The binder covers a mostly helical surface of a cyanobacterial transcriptional regulator, where hydrophobic side chains lie among polar and acidic ones. The binder is a nanobody, numbered sequentially along its chain, as is the target. All structures and outcomes here are model predictions, and experiments might show otherwise.

Target: MKEMKMPTSDSYRESLIESLKDAEHAGGFIGAILEEKDPEPALLRNAIRKVIEARIRMNALSESAKEHHEKLDKMLTESGGSEIYCLVELLEALGFKLEITVADPEWSADSESTDFGESELSPEPANL

Starting nanobody: EVQLVESGGGLVQAGGSLRLSCVASGIEKFTDATAWYRQPPGNERDWVATIIKYEGLLADSVKGRFTVSRDNAKNTLYLQMNSLEPEDTATYYCWDYPKKIWGQGTLVTVSS

This is the structural model for those sequences.
Amino acid sequence: MKEMKMPTSDSYRESLIESLKDAEHAGGFIGAILEEKDPEPALLRNAIRKVIEARIRMNALSESAKEHHEKLDKMLTESGGSEIYCLVELLEALGFKLEITVADPEWSADSESTDFGESELSPEPANL
Amino acid sequence: EVQLVESGGGLVQAGGSLRLSCVASGIEKFTDATAWYRQPPGNERDWVATIIKYEGLLADSVKGRFTVSRDNAKNTLYLQMNSLEPEDTATYYCWDYPKKIWGQGTLVTVSS
Repeated sequence: MKEMKMPTSDSYRESLIESLKDAEHAGGFIGAILEEKDPEPALLRNAIRKVIEARIRMNALSESAKEHHEKLDKMLTESGGSEIYCLVELLEALGFKLEITVADPEWSADSESTDFGESELSPEPANL
Repeated sequence: EVQLVESGGGLVQAGGSLRLSCVASGIEKFTDATAWYRQPPGNERDWVATIIKYEGLLADSVKGRFTVSRDNAKNTLYLQMNSLEPEDTATYYCWDYPKKIWGQGTLVTVSS
């Protein structure tokens, strides 16, 4: 009989947020949310909150991203992002597809490392 | 009116393989953000895999044994399960994140 140490159910409790730590998955997730044809009012706001939570858990949310998120979250709470969805629908009707991709590799690598200015106690930045 | 229907579950011996399917009915297509979950008897639902567009991420417990895929022409999600272990016994569900709908589940039982 083979003994296998499996993760507990607790290790998967926040599974969506864990998968959103992958930057390409996070972008694709937001893209899929924007392609929903009949979004419930809070869909986009909640999706963005999960992506932000993933970045917080990675200690990879910049102050700029935090400030932009706070501003957007308030707007999405009020409107659900109706203007954003209208834009996506127009783009699709024109024959375009909105895609969200990982930006400049250096910017993406920086967002995976420890804090940009407070890493004097961090002897080795992530090398991946 | 969209329903997700899983199929392919059953009884299998340890070391065996199964392929689960999830079909969306009601003329709606799956979104690009979908997942497989499982619920072992008496436990909470555990994440198994996320499929965003064409890329899958798998839980550590199944990495290397399971794979995920989608067939857009058939509007179907797949979970290929290899090297099954008794700890994989669970009801397996598919999920569509933007639509917030679950399937009814398909039971997988892995005997020692």

At the outset, the nanobody's CDR1 lies against target Phe29 and Ala32, CDR2 covers target His25 and Gly28, and CDR3 reaches target Leu16, Ile33, Glu36 and Glu40. Each round modifies the reference, the best design so far.

## Round 1: Positions 52 and 56

Changing isoleucine 52 to leucine and glycine 56 to threonine, both in CDR2, gives a design that ranks worse. In the reference, Ile52 rests on target His25, Gly28 and Phe29, while Gly56 grazes His25. The variant cannot be placed reliably, so its contacts offer no explanation.

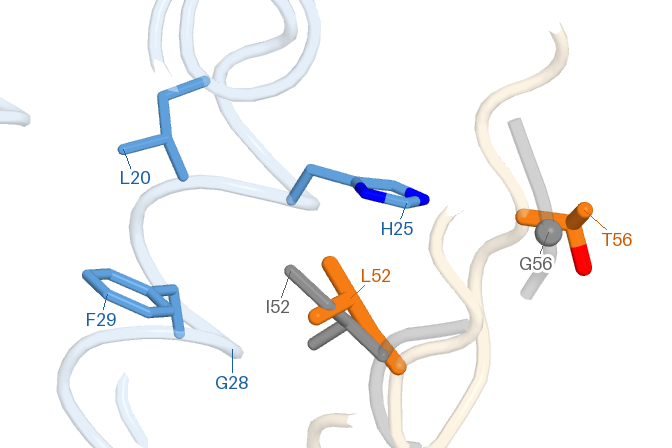
Isoleucine 52 to leucine and glycine 56 to threonine, overlaid on the reference pose near target His25, Gly28 and Phe29, with old side chains gray, new ones orange and target residues blue. Throughout, dashed lines are the polar contacts of just the one model drawn; the text counts only contacts that most of the models share.

## Round 2: Positions 54 and 57

With tyrosine 54 to aspartate and leucine 57 to phenylalanine in CDR2, the modelled interaction gets much stronger, and this becomes the reference. Neither residue at 54 holds a steady contact. Leu57 lay against target Ser19 and His25, whereas Phe57 covers Glu24 and His25, plausibly offering a broader, flatter face. The pose shifts, and framework Glu44 and Trp47 gain contacts with target Ser11, Ser15 and Ser19.

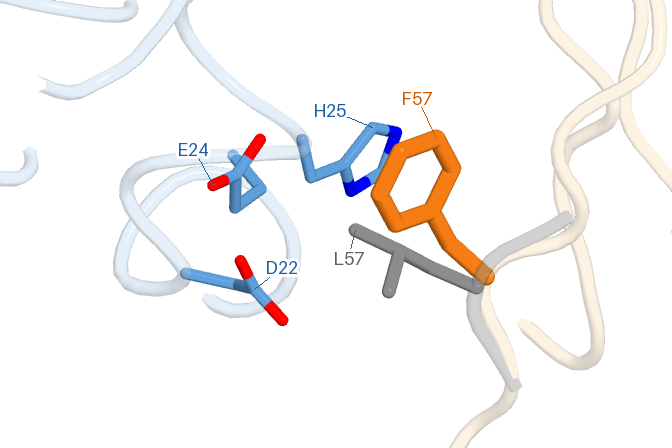
Leucine 57 to phenylalanine beside target Asp22, Glu24 and His25, with the old binder overlaid on the new pose.

## Round 3: Positions 57 and 100

Phenylalanine 57 to tyrosine, paired with lysine 100 to arginine in CDR3, makes a far poorer predicted binder. Tyr57 keeps the same neighbors. Arg100 retains the salt bridge to target Glu40 without lysine's close packing, and binder Asp32 leaves target Ala32. These modest differences hardly explain so large a drop.

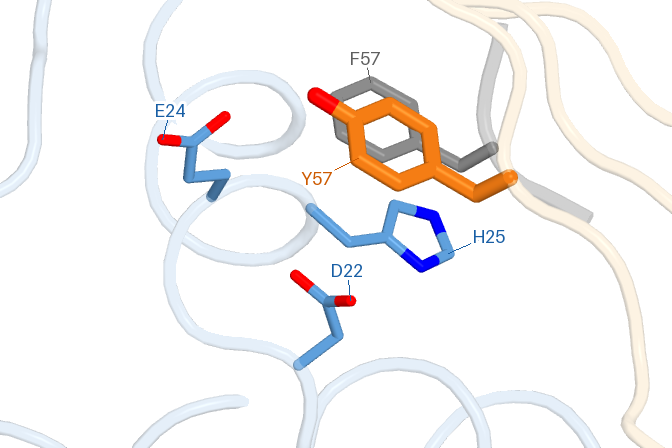
Phenylalanine 57 to tyrosine near target Asp22, Glu24 and His25.

## Round 4: Positions 33 and 53

Alanine 33 to leucine in CDR1 and lysine 53 to arginine in CDR2 are together computed to be favorable, and both carry forward. Ala33 touched only target Phe29; leucine also reaches Ala32 and Ile33, probably burying more hydrophobic surface. Arg53 preserves the salt bridge to target Glu35 and now leans on target Lys97 despite their like charges. Either substitution could account for the gain.

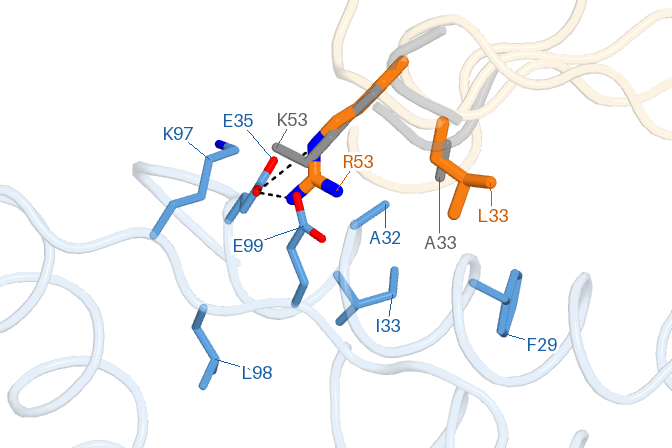
Alanine 33 to leucine and lysine 53 to arginine, with target Phe29, Ala32, Ile33, Glu35 and Lys97.

## Round 5: Positions 33 and 57

The design combining leucine 33 to isoleucine with phenylalanine 57 to arginine is much less likely to bind, by the model. Position 33 keeps its partners, while Arg57 trades target Glu24 for a salt bridge to Asp22. The pose moves and the framework contacts gained in round 2 disappear, a loss the new charge pair apparently cannot offset.

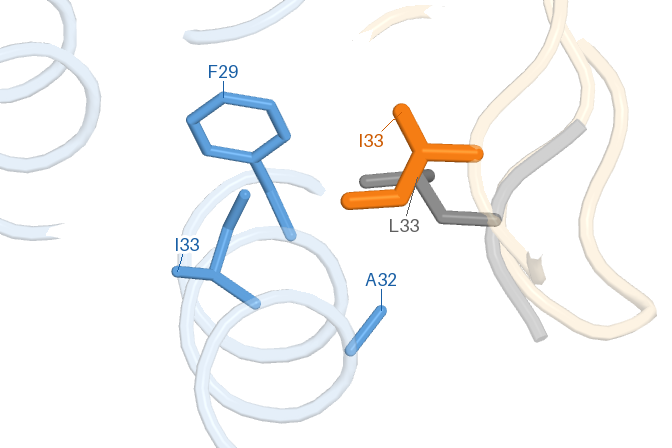
Leucine 33 to isoleucine against target Phe29, Ala32 and Ile33.

## Round 6: Positions 95 and 97

In CDR3, tryptophan 95 to leucine and tyrosine 97 to isoleucine weaken the modelled interaction. Leu95 still meets target Tyr12. Tyr97, however, spanned target Leu16, Phe29, Ile33 and Leu43 and hydrogen-bonded to Lys50, whereas isoleucine only brushes Tyr12 and Phe29. Hydrophobicity without the ring's reach seems insufficient.

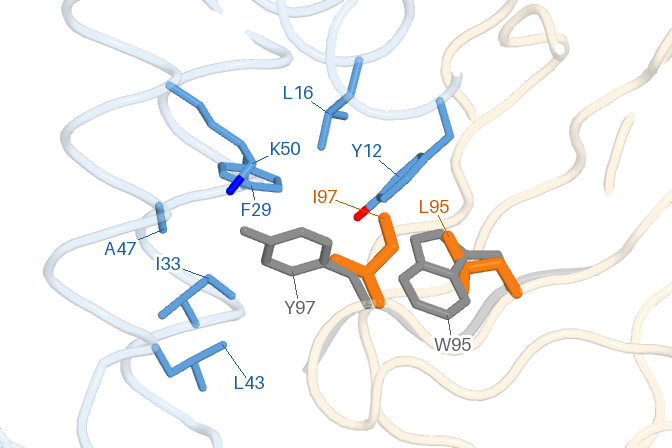
Tryptophan 95 to leucine and tyrosine 97 to isoleucine, among target Tyr12, Leu16, Phe29, Ile33, Leu43 and Lys50.

## Round 7: Positions 97 and 99

Substituting tyrosine 97 to asparagine and lysine 99 to glycine yields a design that ranks far worse. Neither new residue holds onto the target, so CDR3 forfeits both the tyrosine's hydrophobic contacts and the lysine's salt bridge to target Glu36. Binder Trp95 also loses target Tyr12, suggesting a wider loosening.

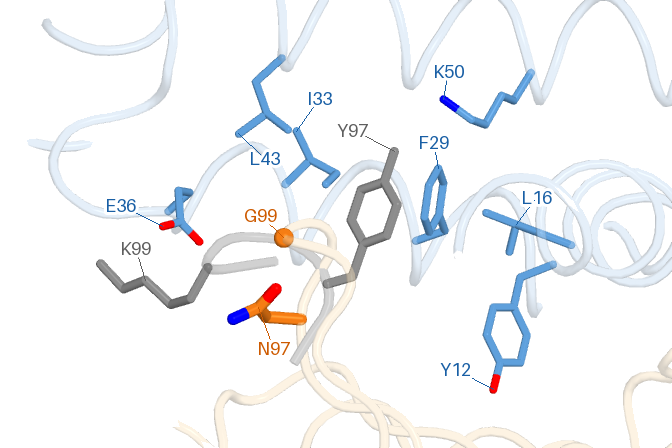
Tyrosine 97 to asparagine and lysine 99 to glycine, with target Leu16, Phe29, Ile33 and Glu36.

## Round 8: Positions 98 and 100

Proline 98 to methionine with lysine 100 to arginine is computed to be unfavorable. Met98 keeps proline's contact with target Glu36 and adds Leu43. Lys100 by now only skims the target, and arginine makes no lasting contact. Binder Tyr97 slips from target Ile33 and Leu43 toward Tyr12, perhaps because proline's rigidity helped position it.

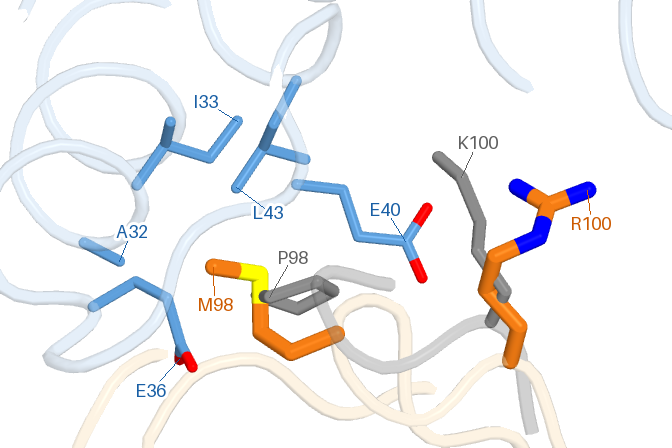
Proline 98 to methionine and lysine 100 to arginine near target Glu36, Glu40 and Leu43.

## Round 9: Positions 33 and 55

The modelled interaction gets much weaker with leucine 33 to proline and, in CDR2, glutamate 55 to tyrosine. Proline keeps target Phe29 and Ala32 but misses Ile33, and may distort the CDR1 backbone. Tyr55 removes a negative charge near target Glu24 but finds no steady partner.

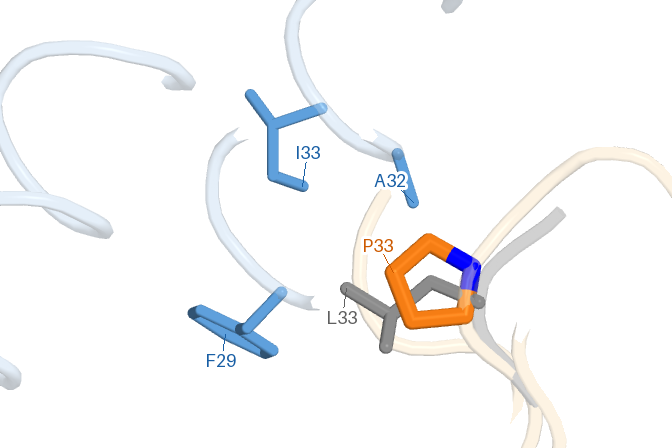
Leucine 33 to proline at target Phe29, Ala32 and Ile33, with the old binder overlaid on the new pose.

## Round 10: Positions 30 and 31

Phenylalanine 30 to isoleucine and threonine 31 to serine, both in CDR1, produce a better predicted binder and the new reference. Position 30 has no steady contact before or after, position 31 still grazes target Glu36, and binder Arg53 stops leaning on target Lys97. The contacts do not explain the gain.

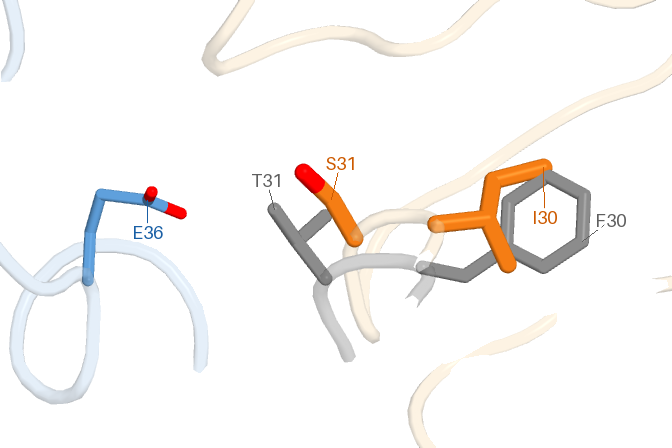
Phenylalanine 30 to isoleucine and threonine 31 to serine, shown with target Glu36.

## Round 11: Positions 52 and 57

After isoleucine 52 to glycine and phenylalanine 57 to asparagine, the design ranks far worse. No dependable pose emerges. The reference side chains covered target Gly28, Glu24 and His25, so shrinking both presumably strips CDR2 of much of its packing surface.

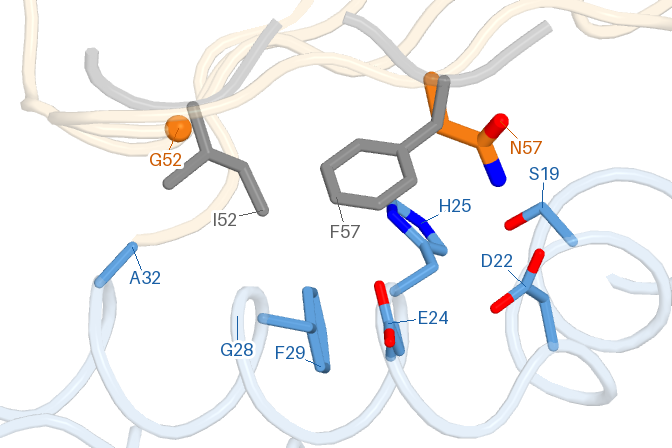
Isoleucine 52 to glycine and phenylalanine 57 to asparagine near target Glu24, His25 and Gly28.

## Round 12: Positions 50 and 95

Threonine 50 to glutamine in CDR2, with tryptophan 95 to alanine, leaves the ranking essentially unchanged, and the reference stands. Gln50 keeps threonine's hydrogen bond to target His25 but not its packing, and Ala95 loses target Tyr12. New contacts may compensate: binder Trp47 meets target Leu16, and binder Arg53 forms a salt bridge with target Glu99.

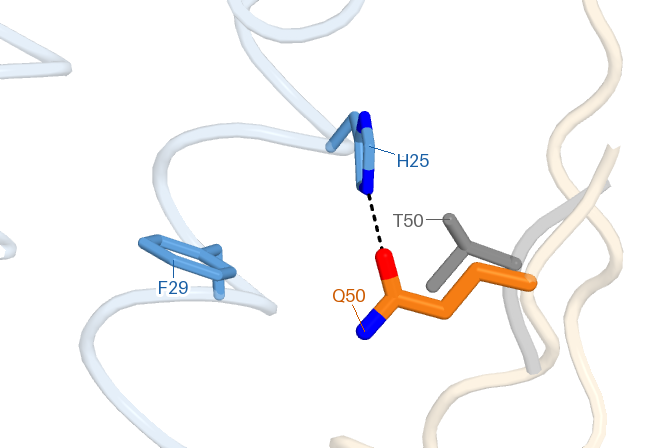
Threonine 50 to glutamine beside target His25 and Phe29.

## Round 13: Positions 33 and 53

Leucine 33 to isoleucine with arginine 53 to lysine is computed to be strongly unfavorable. Both positions keep their partners, although binder Thr50 loses its hydrogen bond to target His25. Ile33 has now appeared in two large declines, hinting that branching next to the backbone fits poorly, but it is never tested alone.

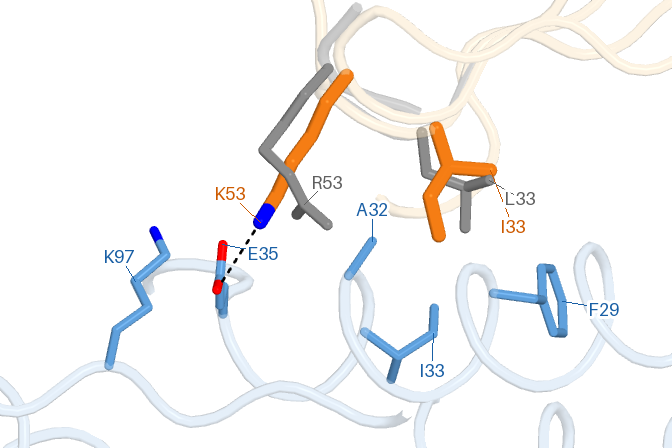
Leucine 33 to isoleucine and arginine 53 to lysine, with target Phe29, Ala32, Ile33, Glu35 and Lys97.

## Round 14: Positions 57 and 97

By the model, phenylalanine 57 to glutamine and tyrosine 97 to arginine make binding far less likely. In a different pose, Gln57 touches target Ser19 instead of Glu24 and His25, and Arg97 abandons the hydrophobic patch for a salt bridge to target Glu36. Again, a charge pair appears a poor replacement for aromatic packing.

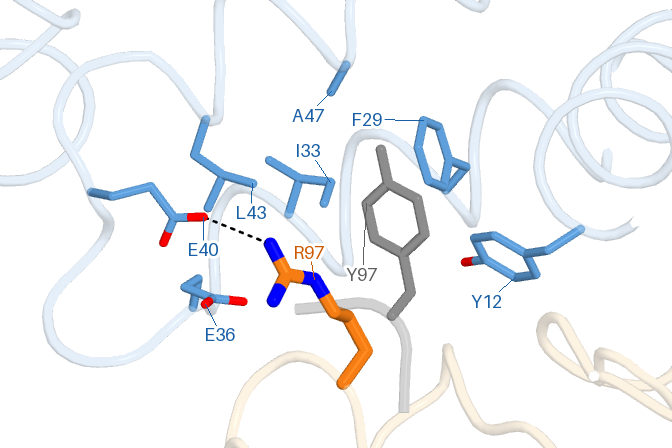
Tyrosine 97 to arginine near target Phe29, Ile33, Glu36 and Leu43.

## Round 15: Positions 55 and 57

A much poorer predicted binder results from glutamate 55 to leucine and phenylalanine 57 to methionine. Its pose is too uncertain to interpret. Removing the charge near target Glu24 might be expected to help, but flexible methionine may be unable to replace the ring against Glu24 and His25.

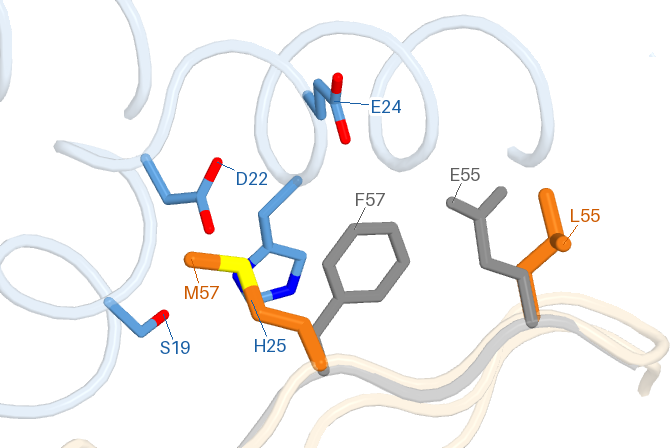
Glutamate 55 to leucine and phenylalanine 57 to methionine, overlaid on the reference pose near target Asp22, Glu24 and His25.

## Round 16: Positions 57 and 100

Phenylalanine 57 to tyrosine with lysine 100 to aspartate ranks about level with the reference, which is retained. Tyr57 preserves the packing on target Glu24 and His25, and Asp100 gives up only glancing contacts with target Glu40 and Leu43. Tyrosine thus seems tolerable here, so the drop in round 3 may reflect Arg100 or the earlier background.

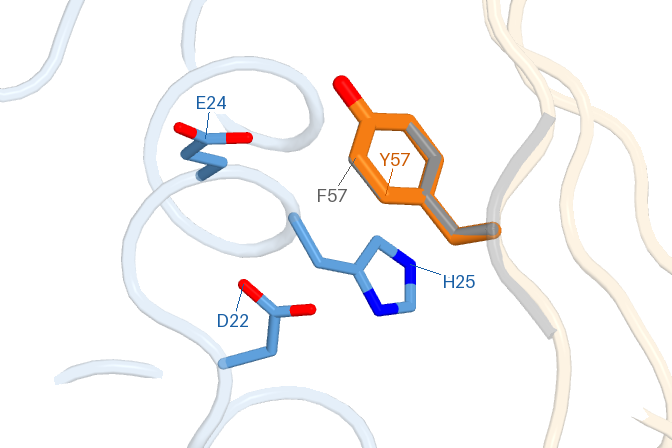
Phenylalanine 57 to tyrosine alongside target Asp22, Glu24 and His25.

## The resulting design

The best design is that of round 10, which also carries the substitutions of rounds 2 and 4. It ranks far better than the starting nanobody, and its interface is predicted with confidence.

Final nanobody: EVQLVESGGGLVQAGGSLRLSCVASGIEKISDLTAWYRQPPGNERDWVATIIRDEGFLADSVKGRFTVSRDNAKNTLYLQMNSLEPEDTATYYCWDYPKKIWGQGTLVTVSS

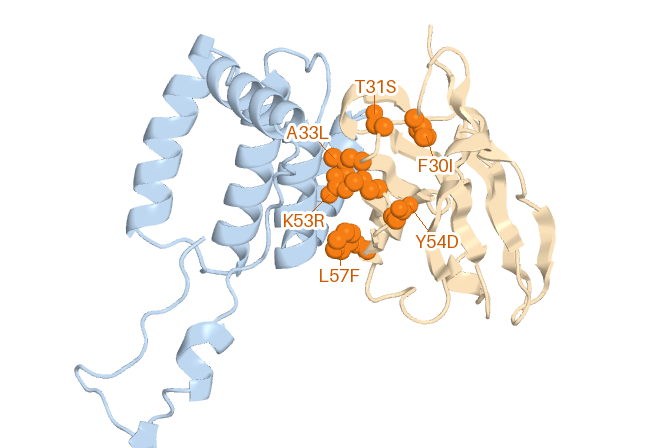
The final complex, with the target pale blue, the binder pale orange and side chains that differ from the start as orange spheres.

Although every substitution is tested in a pair, the predictions favor a consistent arrangement. Binder position 57 needs an aromatic ring against target Glu24 and His25, and position 97 is best left as tyrosine, spanning target Leu16, Phe29, Ile33 and Leu43. Leucine at binder position 33 suits target Phe29, Ala32 and Ile33. Binder Ile52 and Trp47 extend the packing, while Arg53 and Lys99 supply positive charges for target Glu35 and Glu36. Binder positions 50, 95 and 100 appear more tolerant.

The predictions argue against nonaromatic residues at binder positions 57 and 97, even when they offer a salt bridge, and against isoleucine or proline at 33. More tentatively, they disfavor replacing binder Pro98 or placing arginine at 100.